Researcher: The target is PTS sugar transporter subunit IIA from Terrisporobacter sp.

Target sequence: MKNNSVLNNNFIDLNLKSTNREGVLEELTDILYENKIIDDKDGFLKDVYIREYAGSTGVGNHIALPHGKSKYVRKASVVVGRTNCEIEWGSVDGLPVSFFILFAVPEYGDVGIEGKIISSICIKLADDDICRLLLDAKSNEEVFDILYDNN

Starting minibinder: MSRERYEEFIRELERLRDERISLTELLRKFSDLFFRYSGGDDDLMRDVFEIFIGAILDYKARKPRRGPDDEEDARRAYREIADRIIEGYKRRR

The two are predicted to dock like this:
């Protein structure tokens, strides 16, 4: 299974069980906590909700990019999830979402190569064709291949 | 980052702002400049993802009017995104 310092197989769950925004954010945050990326789930979630309340993170094409810059994040990381149902997210195109990329970024410290990888992932999401490929991905490896950029 | 490198970095960003290229290509070239000039340890590196995500959200919220390539809307969004990125760096530096 392919991995890099920001994204690995443990950070991809294409079968999220949740049916609403709050549940999705909790499931994705649990992944970060279980992998020791964050040390305070409630604190990190609060930082994510502060961003969510400042404006939509639904970028269209059924994809949401929730994110948090937080003192509880030990290392810049990306978590990818997909639900089997569509969830209201206030997306810019008015459509519900079913694919989620959660970005977790430390509030302080050197982000180094992780910052470059995260930037590359964000850039790919500007491309509607990439977004369509992510929605149709059949495996964690396919998601990784779509998002990974050998910088 | 030294003053000379910072000024050179800003000039390169402004040059790219004036290019007629796709959003994806603009962001890739901005990212390359960013890492080339900062080496990944600038405090602004930490905020680059929010700047890029915000720019992508702004672009997609403006939704092209017709056809797969509404040149007027794309050109306007492209310039606004470039200005937002450049302003973000200037403000945080």
């Amino acid at each position: 299974m392919k991995n890099n310092s920001v994204l690995n197989n443990n950070f991809i769950d294409l079968n999220l069980k949740s049916t609403n925004r709050e549940g999705v954010l909790e499931e994705l945050t649990d992944i970060l906590y279980e992998n020791k990326i964050i040390d305070d789930k409630d604190g990190f979630l609060k930082d994510v909700y502060i961003r969510e309340y400042a404006g939509s993170t639904g970028v269209g094409n059924h994809i949401a990019l929730p994110h948090g810059k937080s003192k509880y994040v030990r290392k810049a990381s990306v978590v990818v999830g997909r639900t089997n149902c569509e969830i209201e997210w206030g997306s810019v195109d008015g459509l519900p979402v079913s694919f989620f990329i959660l970005f977790a970024v430390p509030e302080y410290g050197d982000v180094g190569i992780e910052g470059k990888i995260i930037s590359s992932i964000c850039i790919k999401l500007a491309d509607d064709d990439i977004c369509r490929l992510l929605l149709d991905a059949k495996s964690n490896e396919e998601v990784f291949d779509i998002l990974y950029d050998n910088n | 980052m030294s003053r000379e490198r910072y000024e050179e970095f800003i000039r390169e960003l402004e040059r790219l702002r004036d290019e007629r290229i796709s959003l994806t290509e603009l962001l890739r070239k901005f990212s390359d400049l960013f890492f080339r000039y900062s080496g990944g340890d600038d405090d602004l590196m930490r905020d680059v993802f929010e700047i890029f995500i915000g720019a992508i959200l702004d672009y997609k919220a403006r939704k092209p009017r017709r056809g797969p390539d509404d040149e007027e809307d794309a050109r306007r969004a492209y310039r606004e995104i470039a200005d937002r990125i450049i302003e973000g760096y200037k403000r945080r530096r």

Modeller: Every structure and binding effect here, however plausible, is computed rather than measured.

Researcher: Binder Gly40, in a loop, has no steady contact, and Ala61 touches target Val92. G40S with A61I: good idea or bad idea?

Modeller: Bad idea; predicted binding drops. No reliable pose emerges, so the cause is unclear.

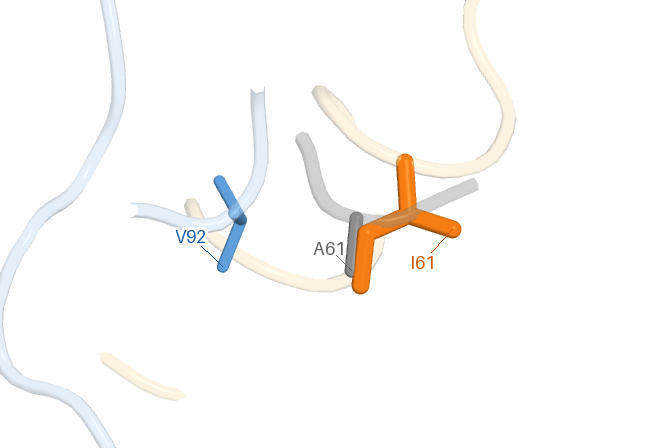
A61I near target Val92, with old side chains gray, new ones orange and target residues blue. Here and below, any dashes link polar atoms that lie close in one sampled model; a bond that most other predictions lack is treated as absent in the text.

Researcher: Binder Leu23 and Leu27 rest on target Ala126 and Ile123. Does L23I with L27S improve binding?

Modeller: No, predicted binding worsens. The pose is uncertain, but serine plausibly gives up hydrophobic cover on Ile123.

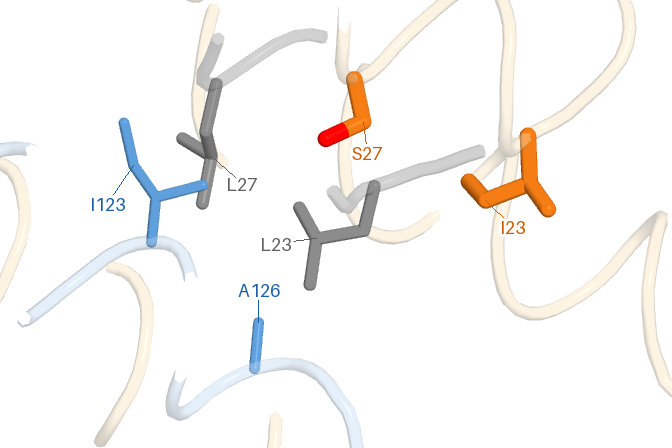
L27S and L23I overlaid on the parent pose, with target Ile123 and Ala126.

Researcher: Rank D41L, D47P, F49I and K63M against the parent sequence. Only Phe49 has steady contacts, with target His67, Phe103, Val105 and Ile118.

Modeller: The parent is predicted to be far stronger. The variant has no dependable pose; proline may disrupt the binder's third helix, and isoleucine may underfill Phe49's site.

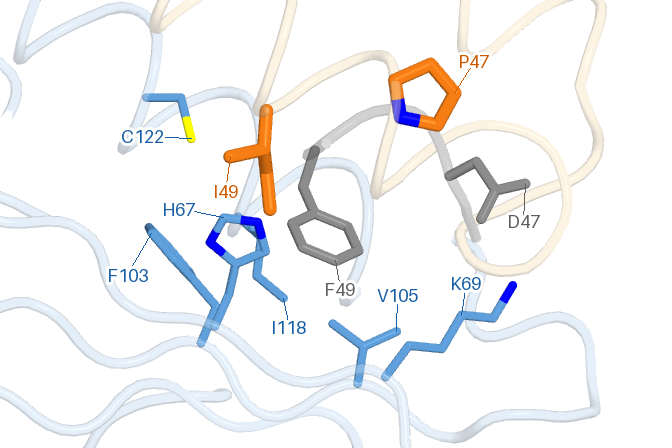
F49I and D47P with target His67, Phe103, Val105 and Ile118.

Researcher: Binder Arg46 touches target Lys69 and hydrogen-bonds to Glu107's backbone. Is R46K a good idea alongside L23F, L27V and G40W, at the positions described earlier?

Modeller: No, modelled binding falls. With several swaps and no trustworthy pose, none can be singled out.

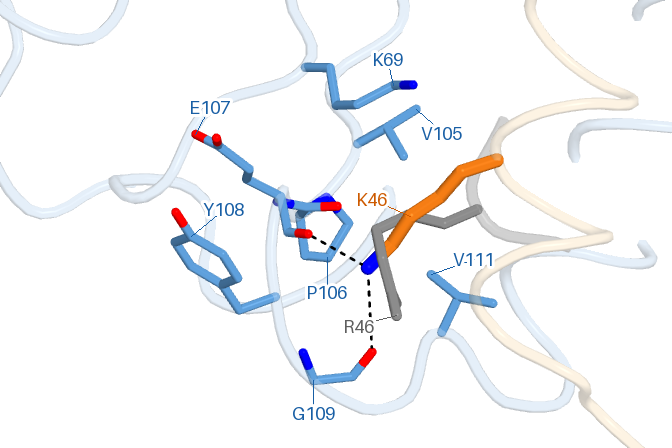
R46K with target Lys69, Val105 and Glu107.

Researcher: Binder Thr24 grazes target Ile123, Ala126 and Asp127, while Asp41 has no steady partner. Does T24K with D41Y help?

Modeller: No, binding is expected to weaken. The placement is too uncertain to say why.

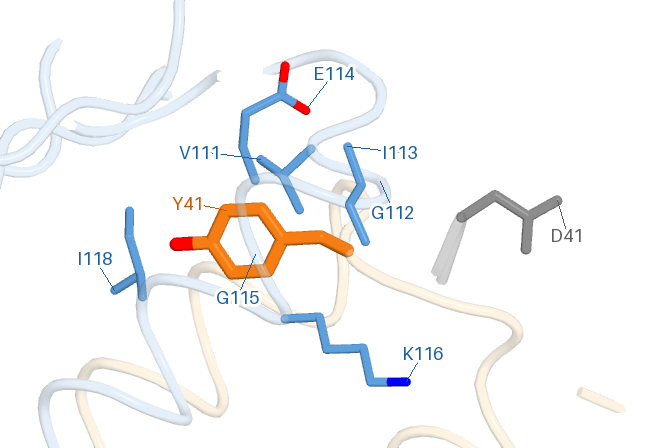
D41Y overlaid on the parent pose, near target Val111 through Lys116.

Researcher: Binder Arg28 sits near target Lys124, a like charge, and Ile53 touches target His67, Phe103 and Cys122. How does R28M with I53V rank?

Modeller: About level with the parent in the predictions, so it isn't kept. Methionine brushes Ser120 and Ile123, and valine retains only Cys122. Relieved repulsion may offset lost packing.

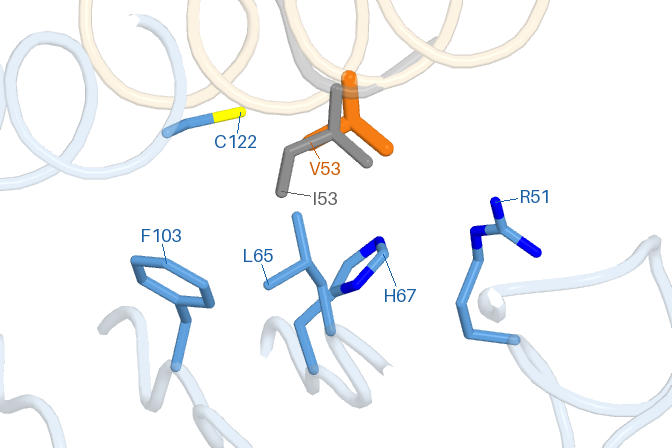
I53V with target His67, Phe103 and Cys122.

Researcher: Binder Ser31 skims target Ser119 and Ile123, and Arg46 still meets Lys69 and Glu107. S31Q with R46F: good idea or bad?

Modeller: Good idea; predicted affinity rises, and this becomes the parent sequence. Gln31 hydrogen-bonds to target Ser119, Ser120 and Lys116's backbone, and packs against Lys116 and Ile123. Phe46 covers target His67, Gly68, Lys69 and Val105. Glutamine's longer reach and an uncharged ring beside Lys69 could both contribute.

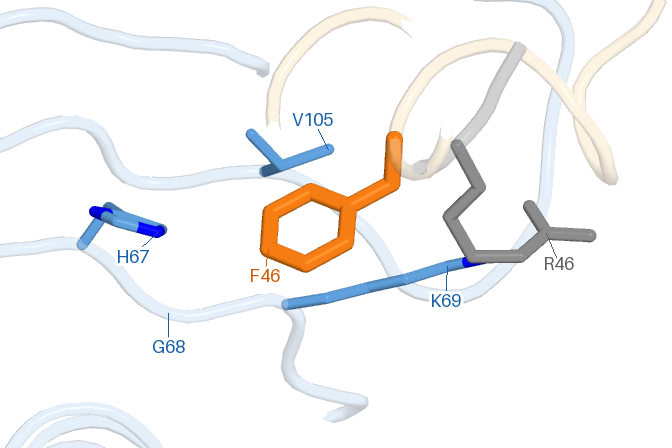
R46F with target His67, Gly68, Lys69 and Val105, the old binder overlaid on the new pose.

Researcher: Binder Arg28 now leans on target Ile123, still near Lys124, and Phe52 touches Ser119 and Ile123. Does R28E with F52L improve binding?

Modeller: No, it's predicted to be roughly neutral, and the parent stays. Glu28 just grazes Ile123. Leu52 keeps both partners, suggesting a ring isn't essential there.

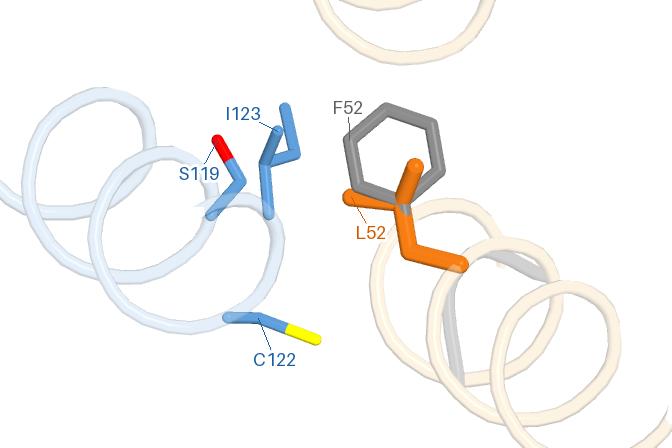
F52L with target Ser119, Cys122 and Ile123.

Researcher: Rank F52Y with I56M against the parent. Phe52 is as before, and binder Ile56 touches target Cys122 and Ala126.

Modeller: The parent is computed to bind more strongly. Tyr52 loses Ser119, and Met56 trades Cys122 for Val59 and Leu125. Binder Phe46 and Glu50 also stop packing against target His67, so the extra bulk may unsettle the helix's fit.

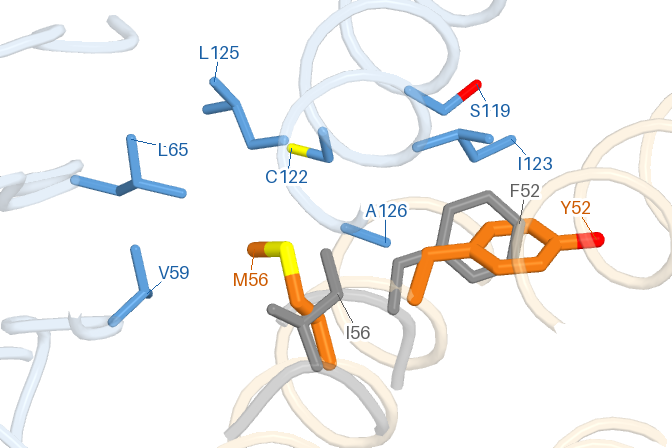
I56M and F52Y with target Val59, Ser119, Cys122, Ile123 and Ala126.

Researcher: Binder Lys60 touches target Ala126, salt-bridges Asp128, and hydrogen-bonds to Asn61 and Leu125's backbone. Is K60I with I56M a good idea?

Modeller: No, predicted binding drops and the pose moves. Met56 touches Cys122 and Ile123. Ile60 meets Val59, Leu125 and Ala126, but that packing probably can't replace lysine's polar bonds.

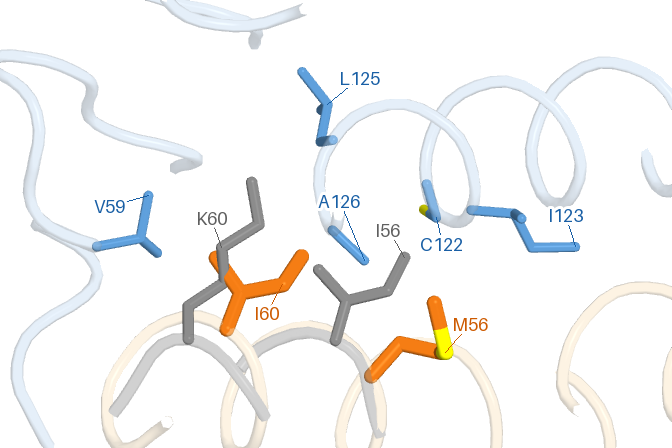
K60I and I56M with target Val59, Cys122, Leu125 and Ala126, the old binder overlaid on the new pose.

Researcher: Binder Gly40 now brushes target Asp110, and Leu57 lies against target Val59 and Val92. Does G40E with L57Q improve binding?

Modeller: Yes, in the prediction, and both swaps carry forward. Gln57 keeps both valines and adds hydrogen bonds to the backbone of target Ser56 and Gly58. Glu40 has no steady partner, and binder Asp42 loses its bonds to Asp110 and Val111. An amide satisfying loop backbone is the likelier contributor, though it isn't tested alone.

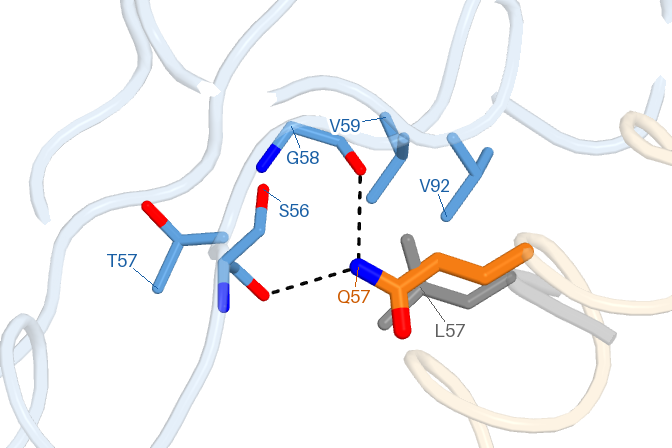
L57Q with target Ser56, Gly58, Val59 and Val92.

Researcher: Rank T24R, R28E, M45F and K60R against that parent. Binder Met45 touches target Val111 and Gly115, Arg28 also salt-bridges target Asp149, and Thr24 and Lys60 are as before.

Modeller: The variant is predicted to be stronger and becomes the parent. Arg24 salt-bridges target Asp127, despite nearby Lys124. Glu28 keeps Ile123, shedding both the repulsion and the Asp149 bridge. Phe45 extends its packing to Ile118 and Ser119. Arg60 keeps Asp128 and hydrogen-bonds to the Val59 and Leu125 backbones. Charge matching and fuller packing may share the credit.

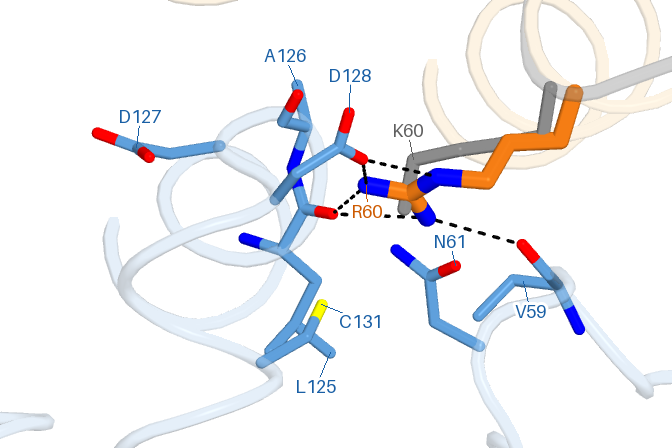
K60R with target Val59, Asn61, Leu125 and Asp128.

Researcher: Binder Arg24 pairs with Asp127, Leu27 and Phe52 cover Ile123, and Phe49 meets target His67, Phe103, Ile118 and Cys122. R24Q, L27F, F49M and F52A: good idea or bad?

Modeller: Bad idea; predicted binding falls sharply and the binder shifts. Gln24 and Phe27 have no steady contacts, Met49 misses Ile118, and Ala52 only skims Cys122. Losing a salt bridge and core packing together probably explains it.

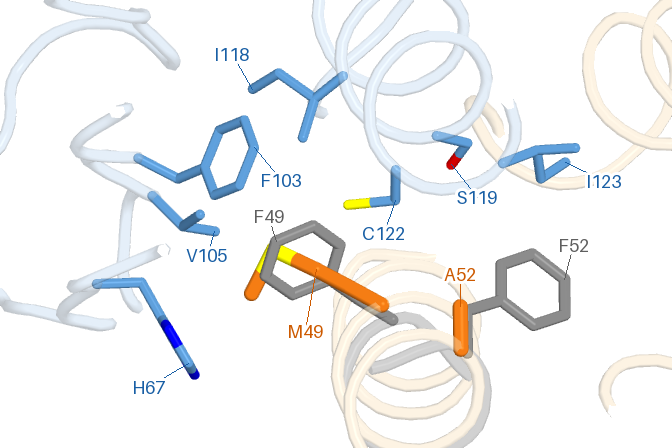
F49M and F52A with target His67, Phe103, Ile118, Cys122 and Ile123.

Researcher: Binder Glu28 rests on target Ile123, and Arg60 pairs with Asp128. Does E28T with R60E help?

Modeller: No, modelled binding worsens. Thr28 hardly reaches Ile123. Glu60 hydrogen-bonds to Asn61 but sits near target Asp93 and Asp128, which probably repel it.

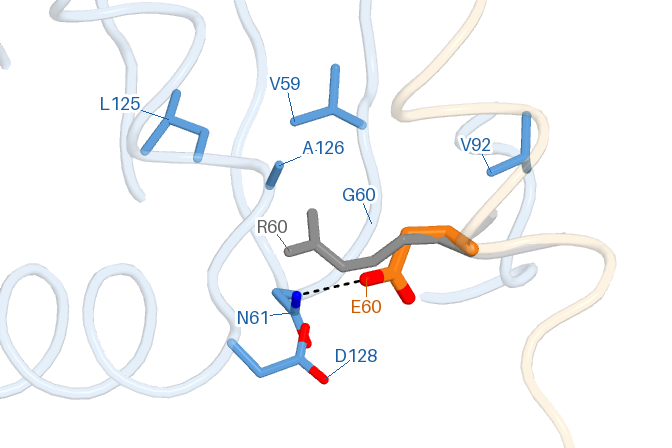
R60E with target Asn61, Leu125 and Asp128.

Researcher: How does I56M with R60A rank? Ile56 still touches Cys122 and Ala126, and Arg60 has its salt bridge and backbone bonds.

Modeller: The parent is expected to bind more strongly. Met56 adds target Val59 and Leu125, but Ala60 makes only glancing contacts. The missing charge is a likely cause, although Met56 appears only in designs predicted to be weaker and may contribute.

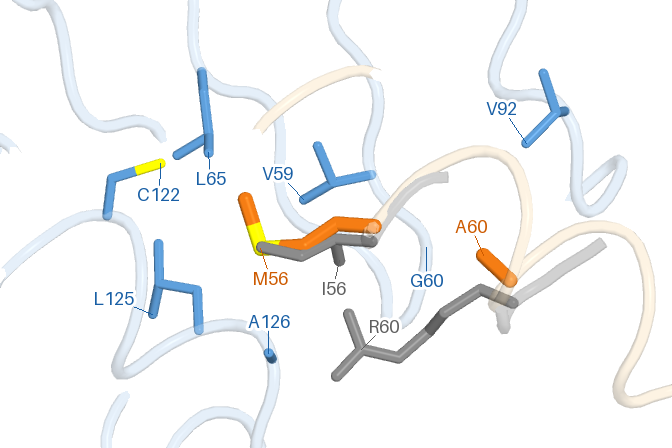
R60A and I56M with target Val59, Gly60, Cys122, Leu125 and Ala126.

Researcher: Binder Phe46 covers target His67, Lys69 and Val105, and Glu50 salt-bridges target Arg51 and hydrogen-bonds to His67. Are F46W and E50Y a good idea with R24Y and L27R, which replace contacts to Asp127 and Ile123?

Modeller: No, predicted binding drops steeply, with a displaced pose. Trp46 keeps its partners, but Tyr50 retains only packing and Tyr24 makes no steady contact. Arg27 leaves Ile123 to salt-bridge target Asp127 and Asp129, which apparently can't compensate.

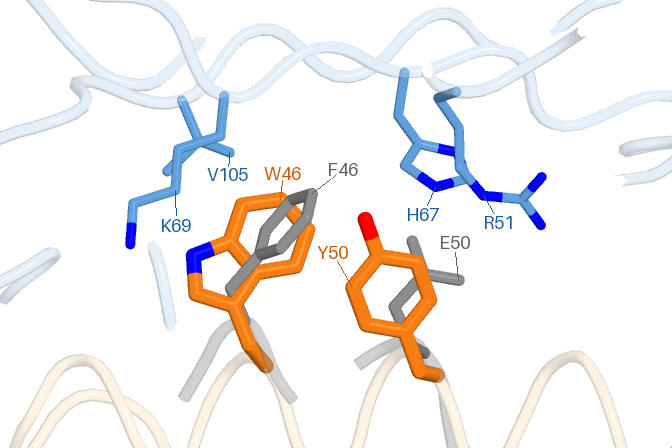
F46W and E50Y with target Arg51, His67, Lys69 and Val105.

Researcher: Binder Gly39, in a loop, and Ile51, in the third helix, have no steady target contacts. Does G39P with I51V improve binding?

Modeller: No, computed binding is weaker. Neither new residue engages the target, so contacts don't explain it. Proline might strain the binder's loop.

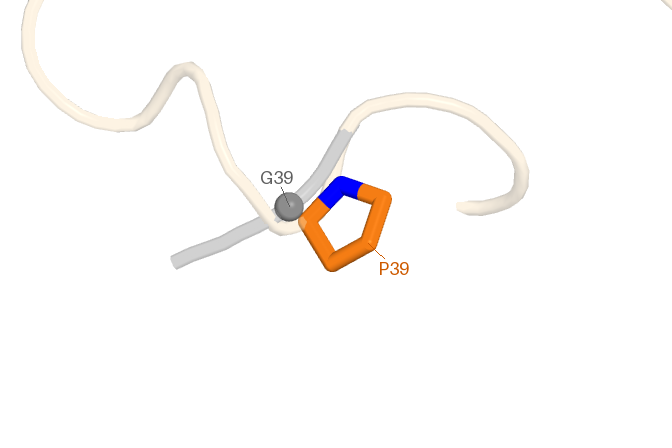
G39P, with no target residue close enough to draw.

Researcher: Rank L23Q, F46Y, F49L and E50K against the parent. Binder Leu23 rests on target Ala126, and the other three surround His67 as before.

Modeller: The parent is predicted to be much stronger. Gln23 only grazes Ala126, Tyr46 keeps its contacts, and Leu49 loses His67 and Ile118. Lys50 forfeits the Arg51 salt bridge and His67 hydrogen bond. Thinner packing and the reversed charge are plausible causes.

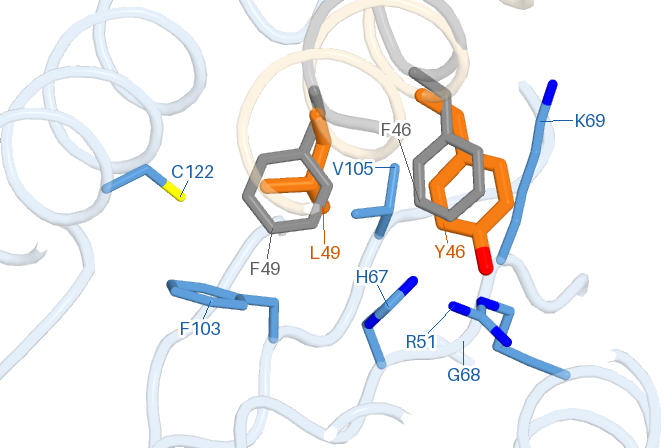
F46Y and F49L with target Arg51, His67, Phe103 and Cys122.

Researcher: Which design comes out best?

Modeller: The one carrying T24R, R28E, S31Q, G40E, M45F, R46F, L57Q and K60R. It has a confidently modelled interface and far stronger predicted binding than the start.

Final sequence: MSRERYEEFIRELERLRDERISLRELLEKFQDLFFRYSGEDDDLFFDVFEIFIGAIQDYRARKPRRGPDDEEDARRAYREIADRIIEGYKRRR

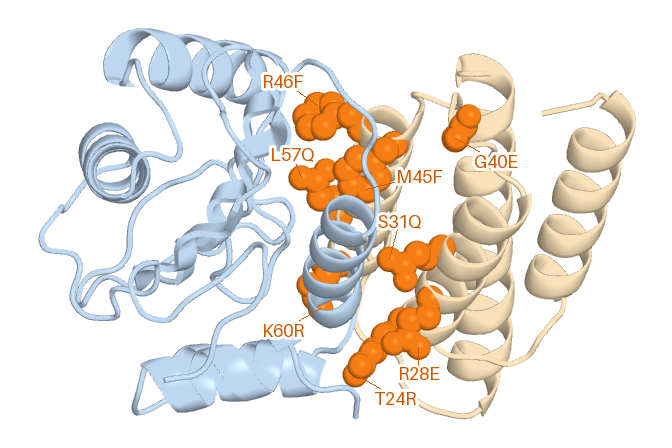
The final complex, target pale blue and binder pale orange, with side chains that differ from the start as orange spheres.

Researcher: What does this target want from a binder?

Modeller: The predictions favor a hydrophobic core with matched polar edges, though swaps came in groups, so individual roles are inferred. Binder Phe45, Phe46 and Phe49 cover the surface around target His67, Phe103, Val105, Val111 and Ile118. Leu23, Leu27, Ile56 and phenylalanine or leucine at 52 cover target Cys122, Ile123 and Ala126.

At the edges, they favor binder arginines at 24 and 60 facing target Asp127 and Asp128, Glu50 facing target Arg51 and His67, and glutamines at 31 and 57 reaching backbone groups. They disfavor designs that shrink Phe49, put polar residues at 23 or 27, remove or reverse the charge at 50 or 60, or introduce proline at 39 or 47.